A tyrosine on a loop of the target, an OsmC-like protein, was the landmark of this site, offering a broad aromatic ring to a helical minibinder of 64 residues. All structures and outcomes here were computed, so each change in binding was a prediction rather than a measurement.

Target sequence: MNTFEVNLRAKSKRKGFLIESIFPQDSEQKAVLDLQKIMEETCSPEHLLLASINSCLMASFLTAIENSTIQIISFESSSSCTIETIKGTDTITEIMLRPKVVIPYFQNPERVRYILEMSKNSCLILNTLKANIHLDPEVSIELTLISKDEKYDHAEK

Starting binder: MSRRERLIEVFRERLRELLEERSEGEEFADAVYLAFQYMDKRFGLTEDEAEELVAVVKEVKAEQ

In silico complex, binder last:
Amino acid sequence: MNTFEVNLRAKSKRKGFLIESIFPQDSEQKAVLDLQKIMEETCSPEHLLLASINSCLMASFLTAIENSTIQIISFESSSSCTIETIKGTDTITEIMLRPKVVIPYFQNPERVRYILEMSKNSCLILNTLKANIHLDPEVSIELTLISKDEKYDHAEK
Amino acid sequence: MSRRERLIEVFRERLRELLEERSEGEEFADAVYLAFQYMDKRFGLTEDEAEELVAVVKEVKAEQ
């Protein structure tokens, strides 16, 4: 049984607030949020939710390919959400996931898309949300010449 | 015609054919994969030969 905890504190300062995240088992790691930036939409709560979703999808996907013969060069993901006002209450109703995976020429793209769908379905954060989740993946072939050392490093991962 | 030249010619023609049947952007990677599978089945590509054909993929992609 694992419990995860995040603590935030807002303290007055000359301009805005200082936000801190403290992790119980990692005293060396400290995230500082400036509440003024959040209010100016540089890092809104919606962006934090989407960042966690991107991270969850990536972790699920990379774990799945680690246990397989699938080889990739890189993974990146963007996501977006749609907010609707229903009877005065703002609600996130749709979430779109747009992962981009670069693969070597010998990797079957259909297998990669299949594992992406399975990763979406197994992502615990997405399974907690009521919003409709959509996956629109992009799989492309690496066309840049890669040194043998870099190629072997990617294949081992 | 050398083996290398034949591989390049056949691969380019096959890749273009597959792309004509699949015209959307997400289908480019599928066409490339299928073209390499075809070539390996027909000719038995070595790793060096397959990597040389990646240059042909770059050329065909630039035409898209």
């Amino acid at each position: 049984m694992n419990t995860f905890e995040v603590n935030l504190r807002a303290k007055s300062k000359r301009k805005g607030f200082l936000i801190e995240s403290i992790f119980p088992q990692d005293s060396e790691q400290k995230a500082v949020l400036d509440l003024q930036k959040i209010m100016e939409e540089t890092c809104s709560p919606e962006h934090l939710l989407l960042a966690s979703i991107n991270s969850c999808l990536m972790a699920s996907f990379l774990t799945a390919i680690e246990n397989s013969t699938i080889q990739i060069i890189s993974f990146e993901s963007s996501s977006s959400c749609t907010i609707e006002t229903i009877k005065g209450t703002d609600t996130i109703t749709e979430i779109m996931l747009r992962p981009k995976v670069v693969i070597p020429y010998f990797q079957n793209p259909e297998r990669v898309r299949y594992i992406l769908e399975m990763s979406k379905n197994s992502c615990l954060i997405l399974n907690t949300l009521k919003a409709n989740i959509h996956l629109d993946p992009e799989v492309s072939i690496e066309l840049t010449l890669i040194s043998k050392d870099e190629k072997y490093d990617h294949a081992e991962k | 015609m050398s083996r290398r030249e034949r591989l390049i010619e056949v691969f380019r023609e096959r890749l273009r054919e597959l792309l004509e049947e699949r015209s959307e952007g997400e289908e480019f990677a599928d066409a490339v994969y299928l073209a390499f599978q075809y070539m390996d089945k027909r000719f038995g590509l070595t790793e060096d030969e397959a990597e040389e054909l990646v240059a042909v993929v770059k050329e065909v992609k630039a035409e898209q």

That tyrosine, Tyr105, met binder residues Phe36, Ala50 and Val54. The binder's Tyr33 lay along target residues Phe106 to Pro109, and its Asp30 formed a salt bridge with the target's Arg113. Binder helices 2 and 3 also covered the target's Ile141 and Leu143, respectively. Throughout, residues numbered above 100 belong to the target and the rest to the binder. Each variant was made from, and compared with, the best design so far, called the incumbent.

## Variant 1

Asp30Gln + Lys58Asn + Lys61Leu ranked lower than the starting design. On helix 2, glutamine removed a like charge near Glu110 but gave up the Arg113 salt bridge. On helix 3, Asn58 lost lysine's hydrogen bond to the Leu143 backbone, while position 61 still only grazed Leu143. The binder shifted, and either lost bond could have mattered.

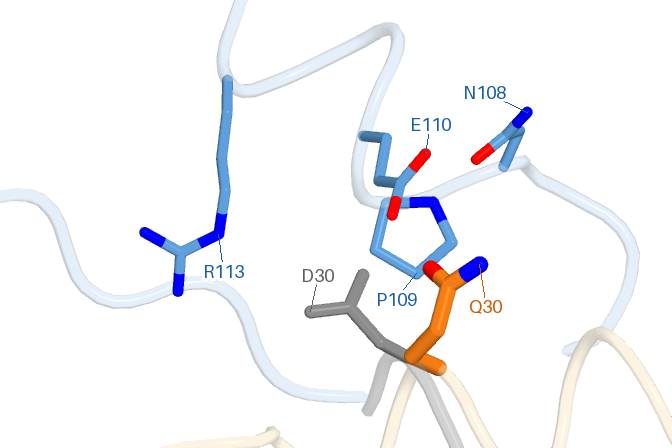
Asp30Gln, with the old side chain gray, the new one orange, and target residues including Glu110 and Arg113 blue. Each close-up shows one of several predicted models, with close polar atoms joined by dashes; the discussion ignores those that don't recur across predictions.

## Variant 2

Asp30Phe + Phe36Ile + Lys61Gln also ranked lower. Phe30 rested against Pro109 and Glu110 but could not pair with Arg113, and Ile36 lost steady contact with Tyr105. Gln61 stayed marginal, and the binder again moved. The new packing apparently did not repay the loss of a charge pair and an aromatic contact.

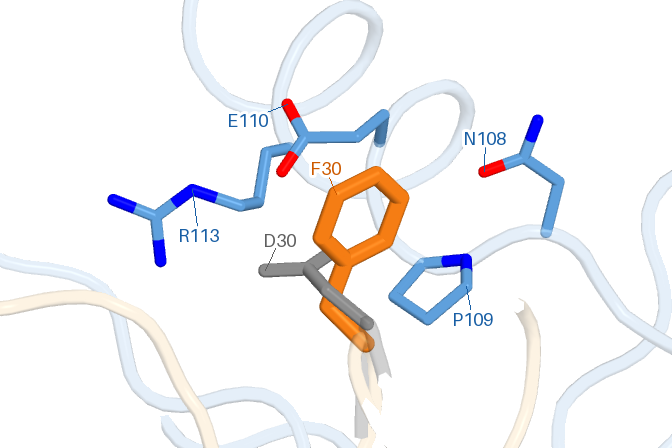
Asp30Phe beside target residues Pro109, Glu110 and Arg113.

## Variant 3

Glu26Met + Asp30Val + Tyr33Leu ranked far lower. Loop residue Glu26 had held no steady contact, so suspicion fell on losing the salt bridge and the ring spanning Phe106 to Pro109. The binder could not be placed reliably, leaving its new contacts unknown.

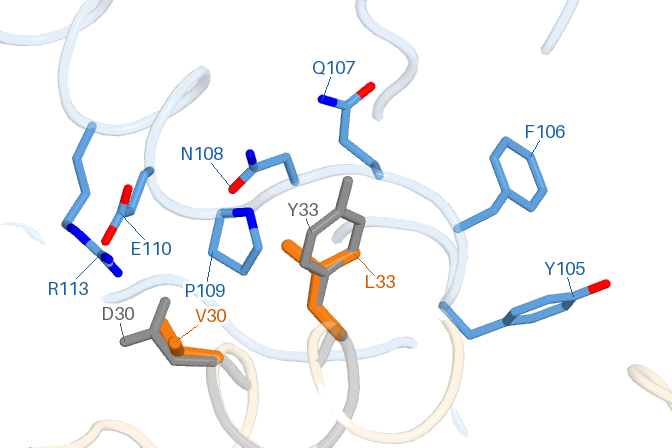
Tyr33Leu + Asp30Val laid onto the earlier pose, near target residues Tyr105 to Glu110 and Arg113.

## Variant 4

With Tyr33Lys + Phe36Tyr, the design ranked far lower. One helix 2 ring became a flexible, charged chain, and the other gained a hydroxyl where it had met Tyr105. Either might have disrupted packing, but no dependable arrangement emerged to distinguish them.

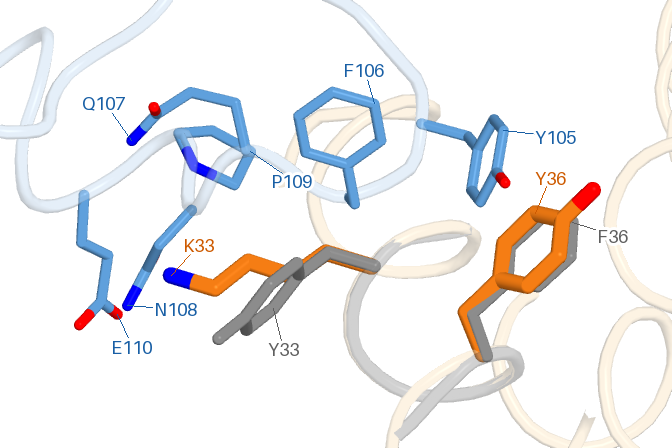
Tyr33Lys + Phe36Tyr laid onto the earlier pose, near target residues Tyr105 to Glu110.

## Variant 5

Asp40Gln + Glu47Gln ranked higher and became the incumbent. Position 40 on helix 2 still had no steady partner, and position 47 on helix 3 still only brushed Tyr105, although Asp30 gained packing against Pro109. Removing two negative charges may have helped, but the contacts offered little explanation.

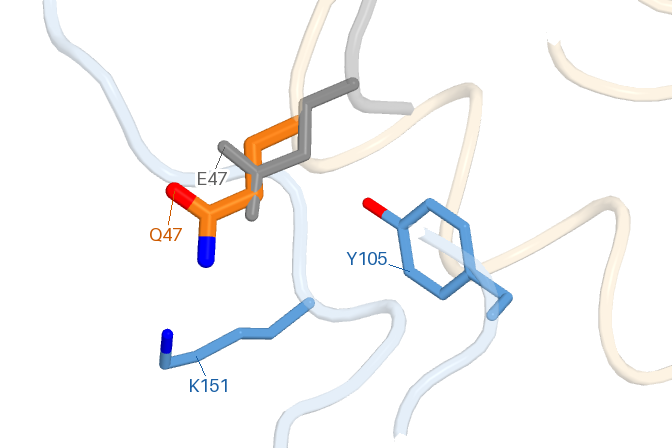
Glu47Gln with target residues Tyr105 and Lys151.

## Variant 6

Ala55Met + Lys58Val ranked about level with the incumbent and was not kept. Methionine reached from helix 3 to Leu145, which alanine had not, and Val58 firmed up what had become a glancing contact with Leu143. However, Val54 lost Leu143, so gains and losses may have cancelled.

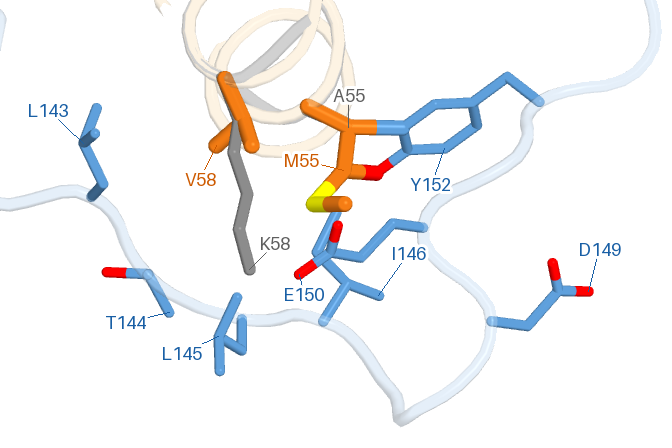
Ala55Met + Lys58Val near target residues Leu143 and Leu145, with the old binder laid onto the new pose.

## Variant 7

Val32Leu + Lys58Val ranked far lower. Leu32 still met Ile141 and position 58 still skimmed Leu143, but the binder shifted. Its Glu27 lost a salt bridge with Arg113, and Asp30 left Pro109. Since Lys58Val had been tolerated alongside Met55, the longer side chain at 32 was the likelier cause, though it was not tested alone.

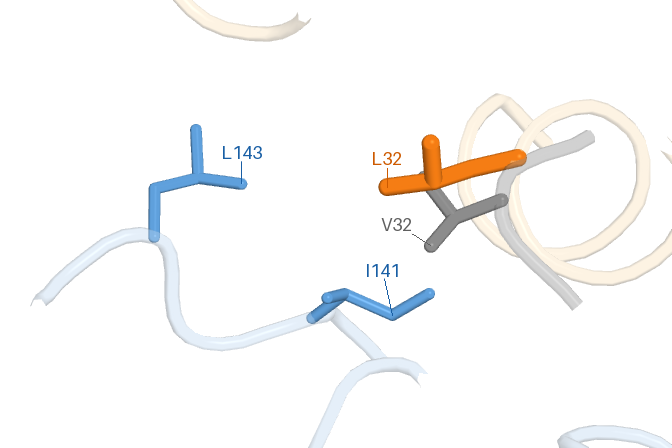
Val32Leu beside target residues Ile141 and Leu143.

## Variant 8

The pair Phe36Ile + Val54Glu ranked far lower, with no trustworthy model of the complex. Both original residues had pressed against Tyr105, and Val54 also against Leu143. Burying a carboxylate costs it favorable contacts with water, which plausibly compounded the loss of the ring.

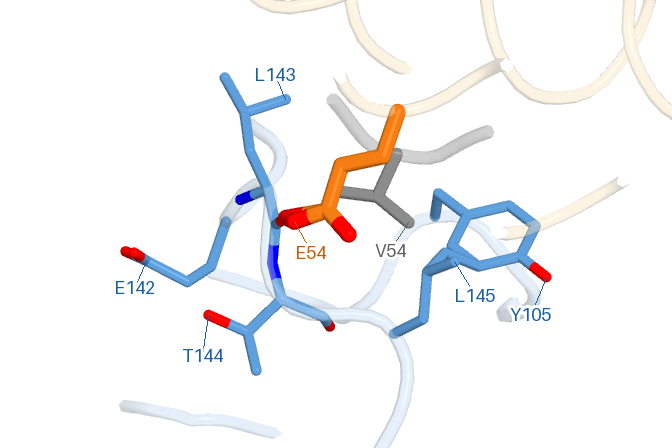
Val54Glu among target residues Tyr105, Glu142, Leu143 and Leu145.

## Variant 9

Arg14Lys + Glu27Thr ranked higher, and both substitutions were carried forward. Position 14 on helix 1 made no steady target contact either way. In the loop, threonine gave up glutamate's salt bridge and only grazed Arg113, while Asp30 lost its Pro109 packing. These losses did not explain the gain, but showed that this particular bridge was dispensable.

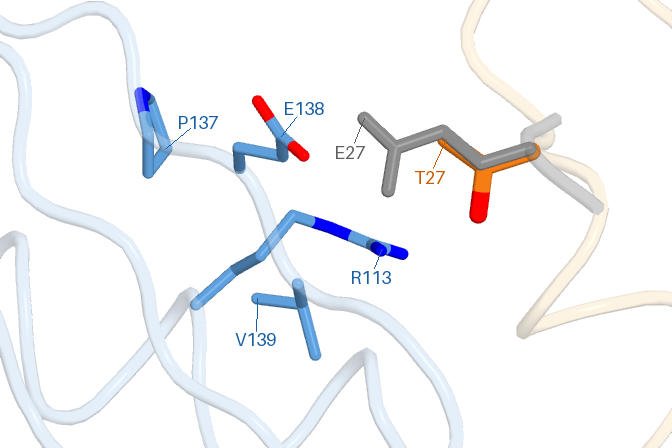
Glu27Thr with target residues Arg113 and Pro137 to Val139.

## Variant 10

Thr27Ser + Tyr33Glu ranked far lower than the new incumbent, and the binder's placement became uncertain. Thr27 had hardly engaged Arg113, whereas Tyr33 had covered four target residues. Exchanging that broad ring for a charged group seemed the more damaging change.

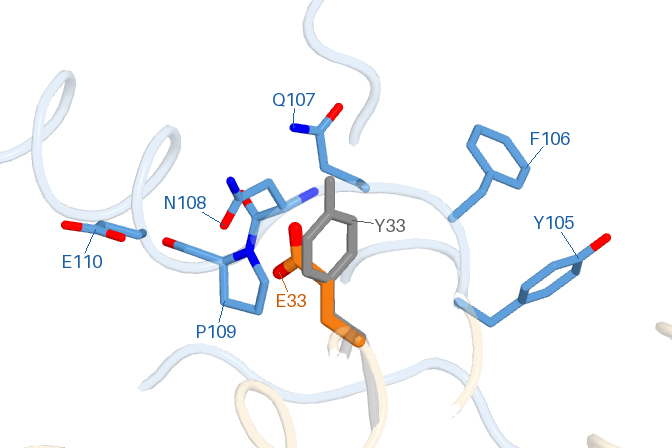
Tyr33Glu laid onto the earlier pose, along target residues Tyr105 to Glu110.

## Variant 11

Thr27Ser + Tyr33Trp left the ranking essentially unchanged, so the incumbent stayed. Ser27 lightly touched Arg113 and Val139, while tryptophan kept Gln107, Asn108 and Pro109 but lost Phe106. This variant differed from the previous one only at position 33, isolating a strong preference for tryptophan over glutamate, probably because a flat ring could still cover the loop.

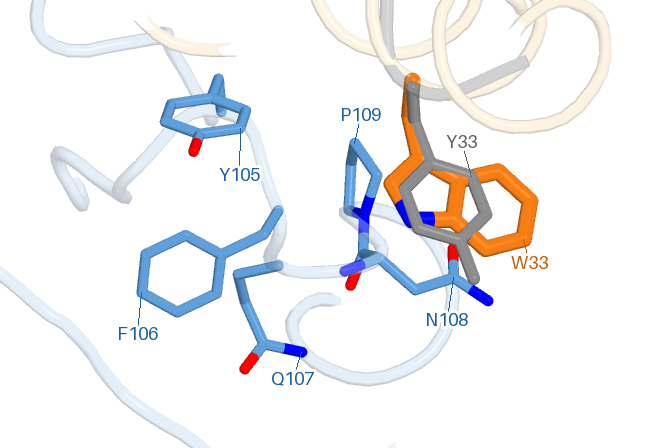
Tyr33Trp along target residues Tyr105 to Pro109.

## Variant 12

Asp30Phe + Tyr33Asn ranked far lower. The acid that had paired with Arg113 was gone, and no reliable complex was predicted. Asp30Phe had appeared in a milder setback in variant 2, hinting that small, polar asparagine was a poor stand-in for the ring.

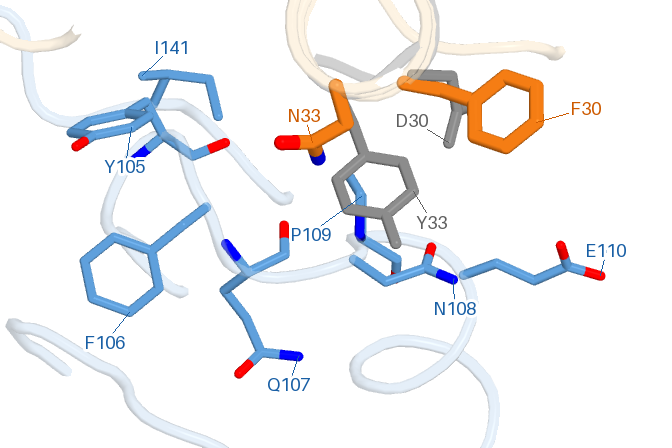
Asp30Phe + Tyr33Asn laid onto the earlier pose, near target residues Tyr105 to Glu110 and Ile141.

## Variant 13

Ala29Glu + Tyr33Arg likewise ranked far lower. Ala29 on helix 2 had nestled against Pro109 and Ile141, a nonpolar spot likely to resist a larger, charged residue, and arginine replaced the ring along the target loop. Without a credible binding geometry, the two effects could not be separated.

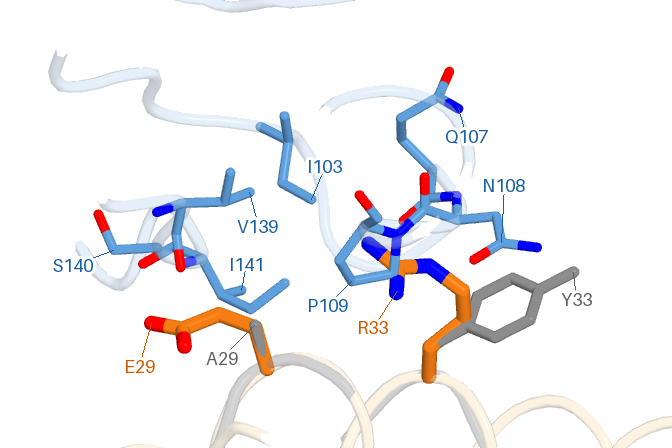
Ala29Glu + Tyr33Arg laid onto the earlier pose, near target residues Gln107 to Pro109 and Val139 to Ile141.

## Variant 14

Tyr33Trp + Ala55Leu + Val57Ala ranked higher and replaced the incumbent. Trp33 again covered Gln107 to Pro109 without Phe106. Leu55 added a hydrophobic contact with Leu145, Ala57 largely withdrew from Leu143, and Ala29 gained Ser140. Tryptophan had brought no clear gain in variant 11, so the helix 3 substitutions may have contributed, although neither was isolated.

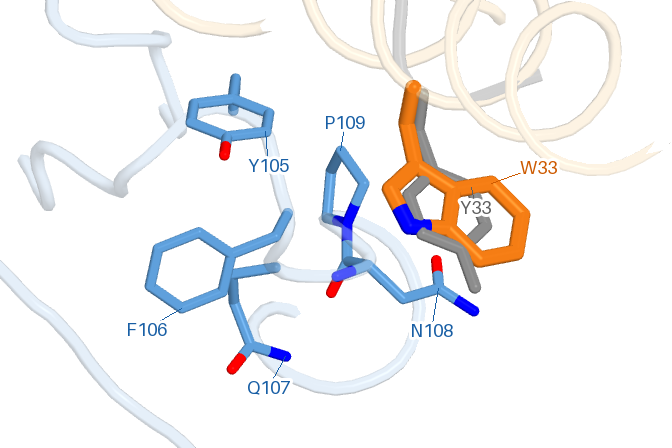
Tyr33Trp beside target residues Tyr105 to Pro109.

## Variant 15

Val10Ile + Ala50Thr + Lys61Leu ranked lower. Position 10 on helix 1 remained without a steady target contact, while positions 50 and 61 kept their packing against Tyr105 and Leu143, respectively. Ala57 closed onto Leu143, and Thr27 and Lys58 gained hydrogen bonds to the target backbone. Threonine may have suited Tyr105 less well than alanine, but the contacts did not account for the decline.

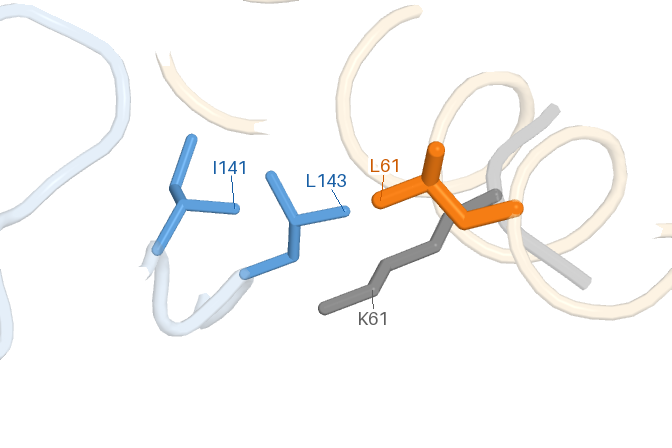
Lys61Leu with target residues Ile141 and Leu143.

## Variant 16

Asp30Asn + Ala50Gly ranked lower too. Asparagine traded the salt bridge and Pro109 packing for hydrogen bonds to Glu110 and Arg113, and Thr27 also bonded to Arg113. Glycine scarcely reached Tyr105, Ala29 lost Ser140, and Lys61 lost Leu143. Neutral hydrogen bonds may not have matched the charge pair, and glycine may also have loosened helix 3.

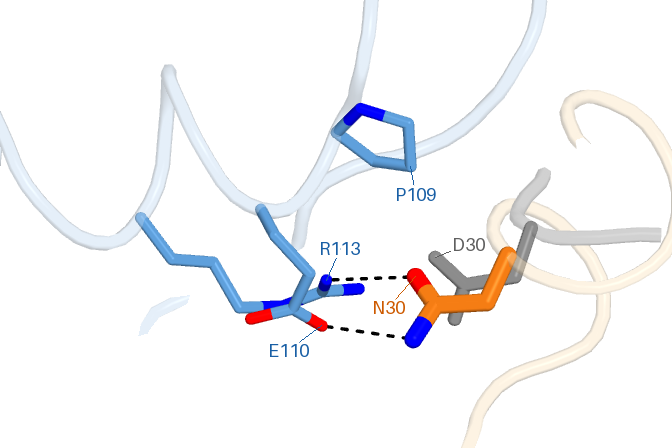
Asp30Asn beside target residues Pro109, Glu110 and Arg113.

## The resulting design

The overall best was variant 14, which ranked far higher than the start and had a confidently predicted interface. It carried Arg14Lys + Glu27Thr + Tyr33Trp + Asp40Gln + Glu47Gln + Ala55Leu + Val57Ala.

Final binder: MSRRERLIEVFREKLRELLEERSEGETFADAVWLAFQYMQKRFGLTQDEAEELVLVAKEVKAEQ

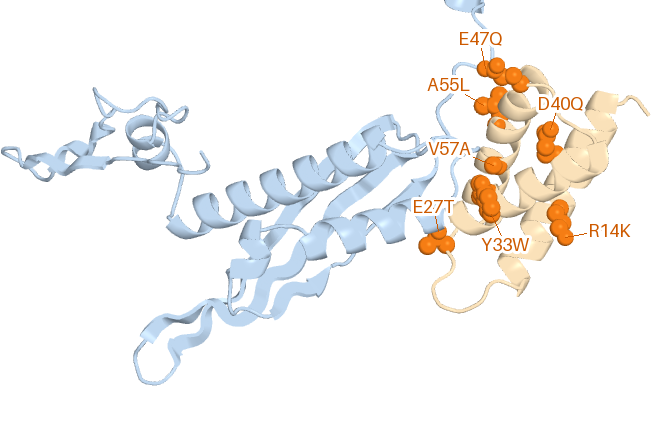
The whole final complex, with the target pale blue, the binder pale orange, and side chains that differ from the start as orange spheres.

The predictions favored a mostly nonpolar face on binder helices 2 and 3. Position 33 called for an aromatic ring, tyrosine or tryptophan, along the target's Gln107 to Pro109. Phe36, Ala50 and Val54 suited Tyr105, while compact Ala29 and Val32 joined Phe28 against Ile141. Leu143 was covered by Phe28, Val54, Lys58 and Lys61, and leucine at 55 extended the patch to Leu145. Aspartate was preferred at 30, opposite Arg113, whereas the acids at 27, 40 and 47 could be spared.

The substitutions to avoid, mostly inferred from combinations, were nonaromatic residues at 33, charges at 29 or 54, extra bulk at 32, and replacements for Asp30, Phe36 or Ala50. Predicted binding was best when the aromatic and closely fitted nonpolar contacts were preserved, with the Asp30 salt bridge beside them.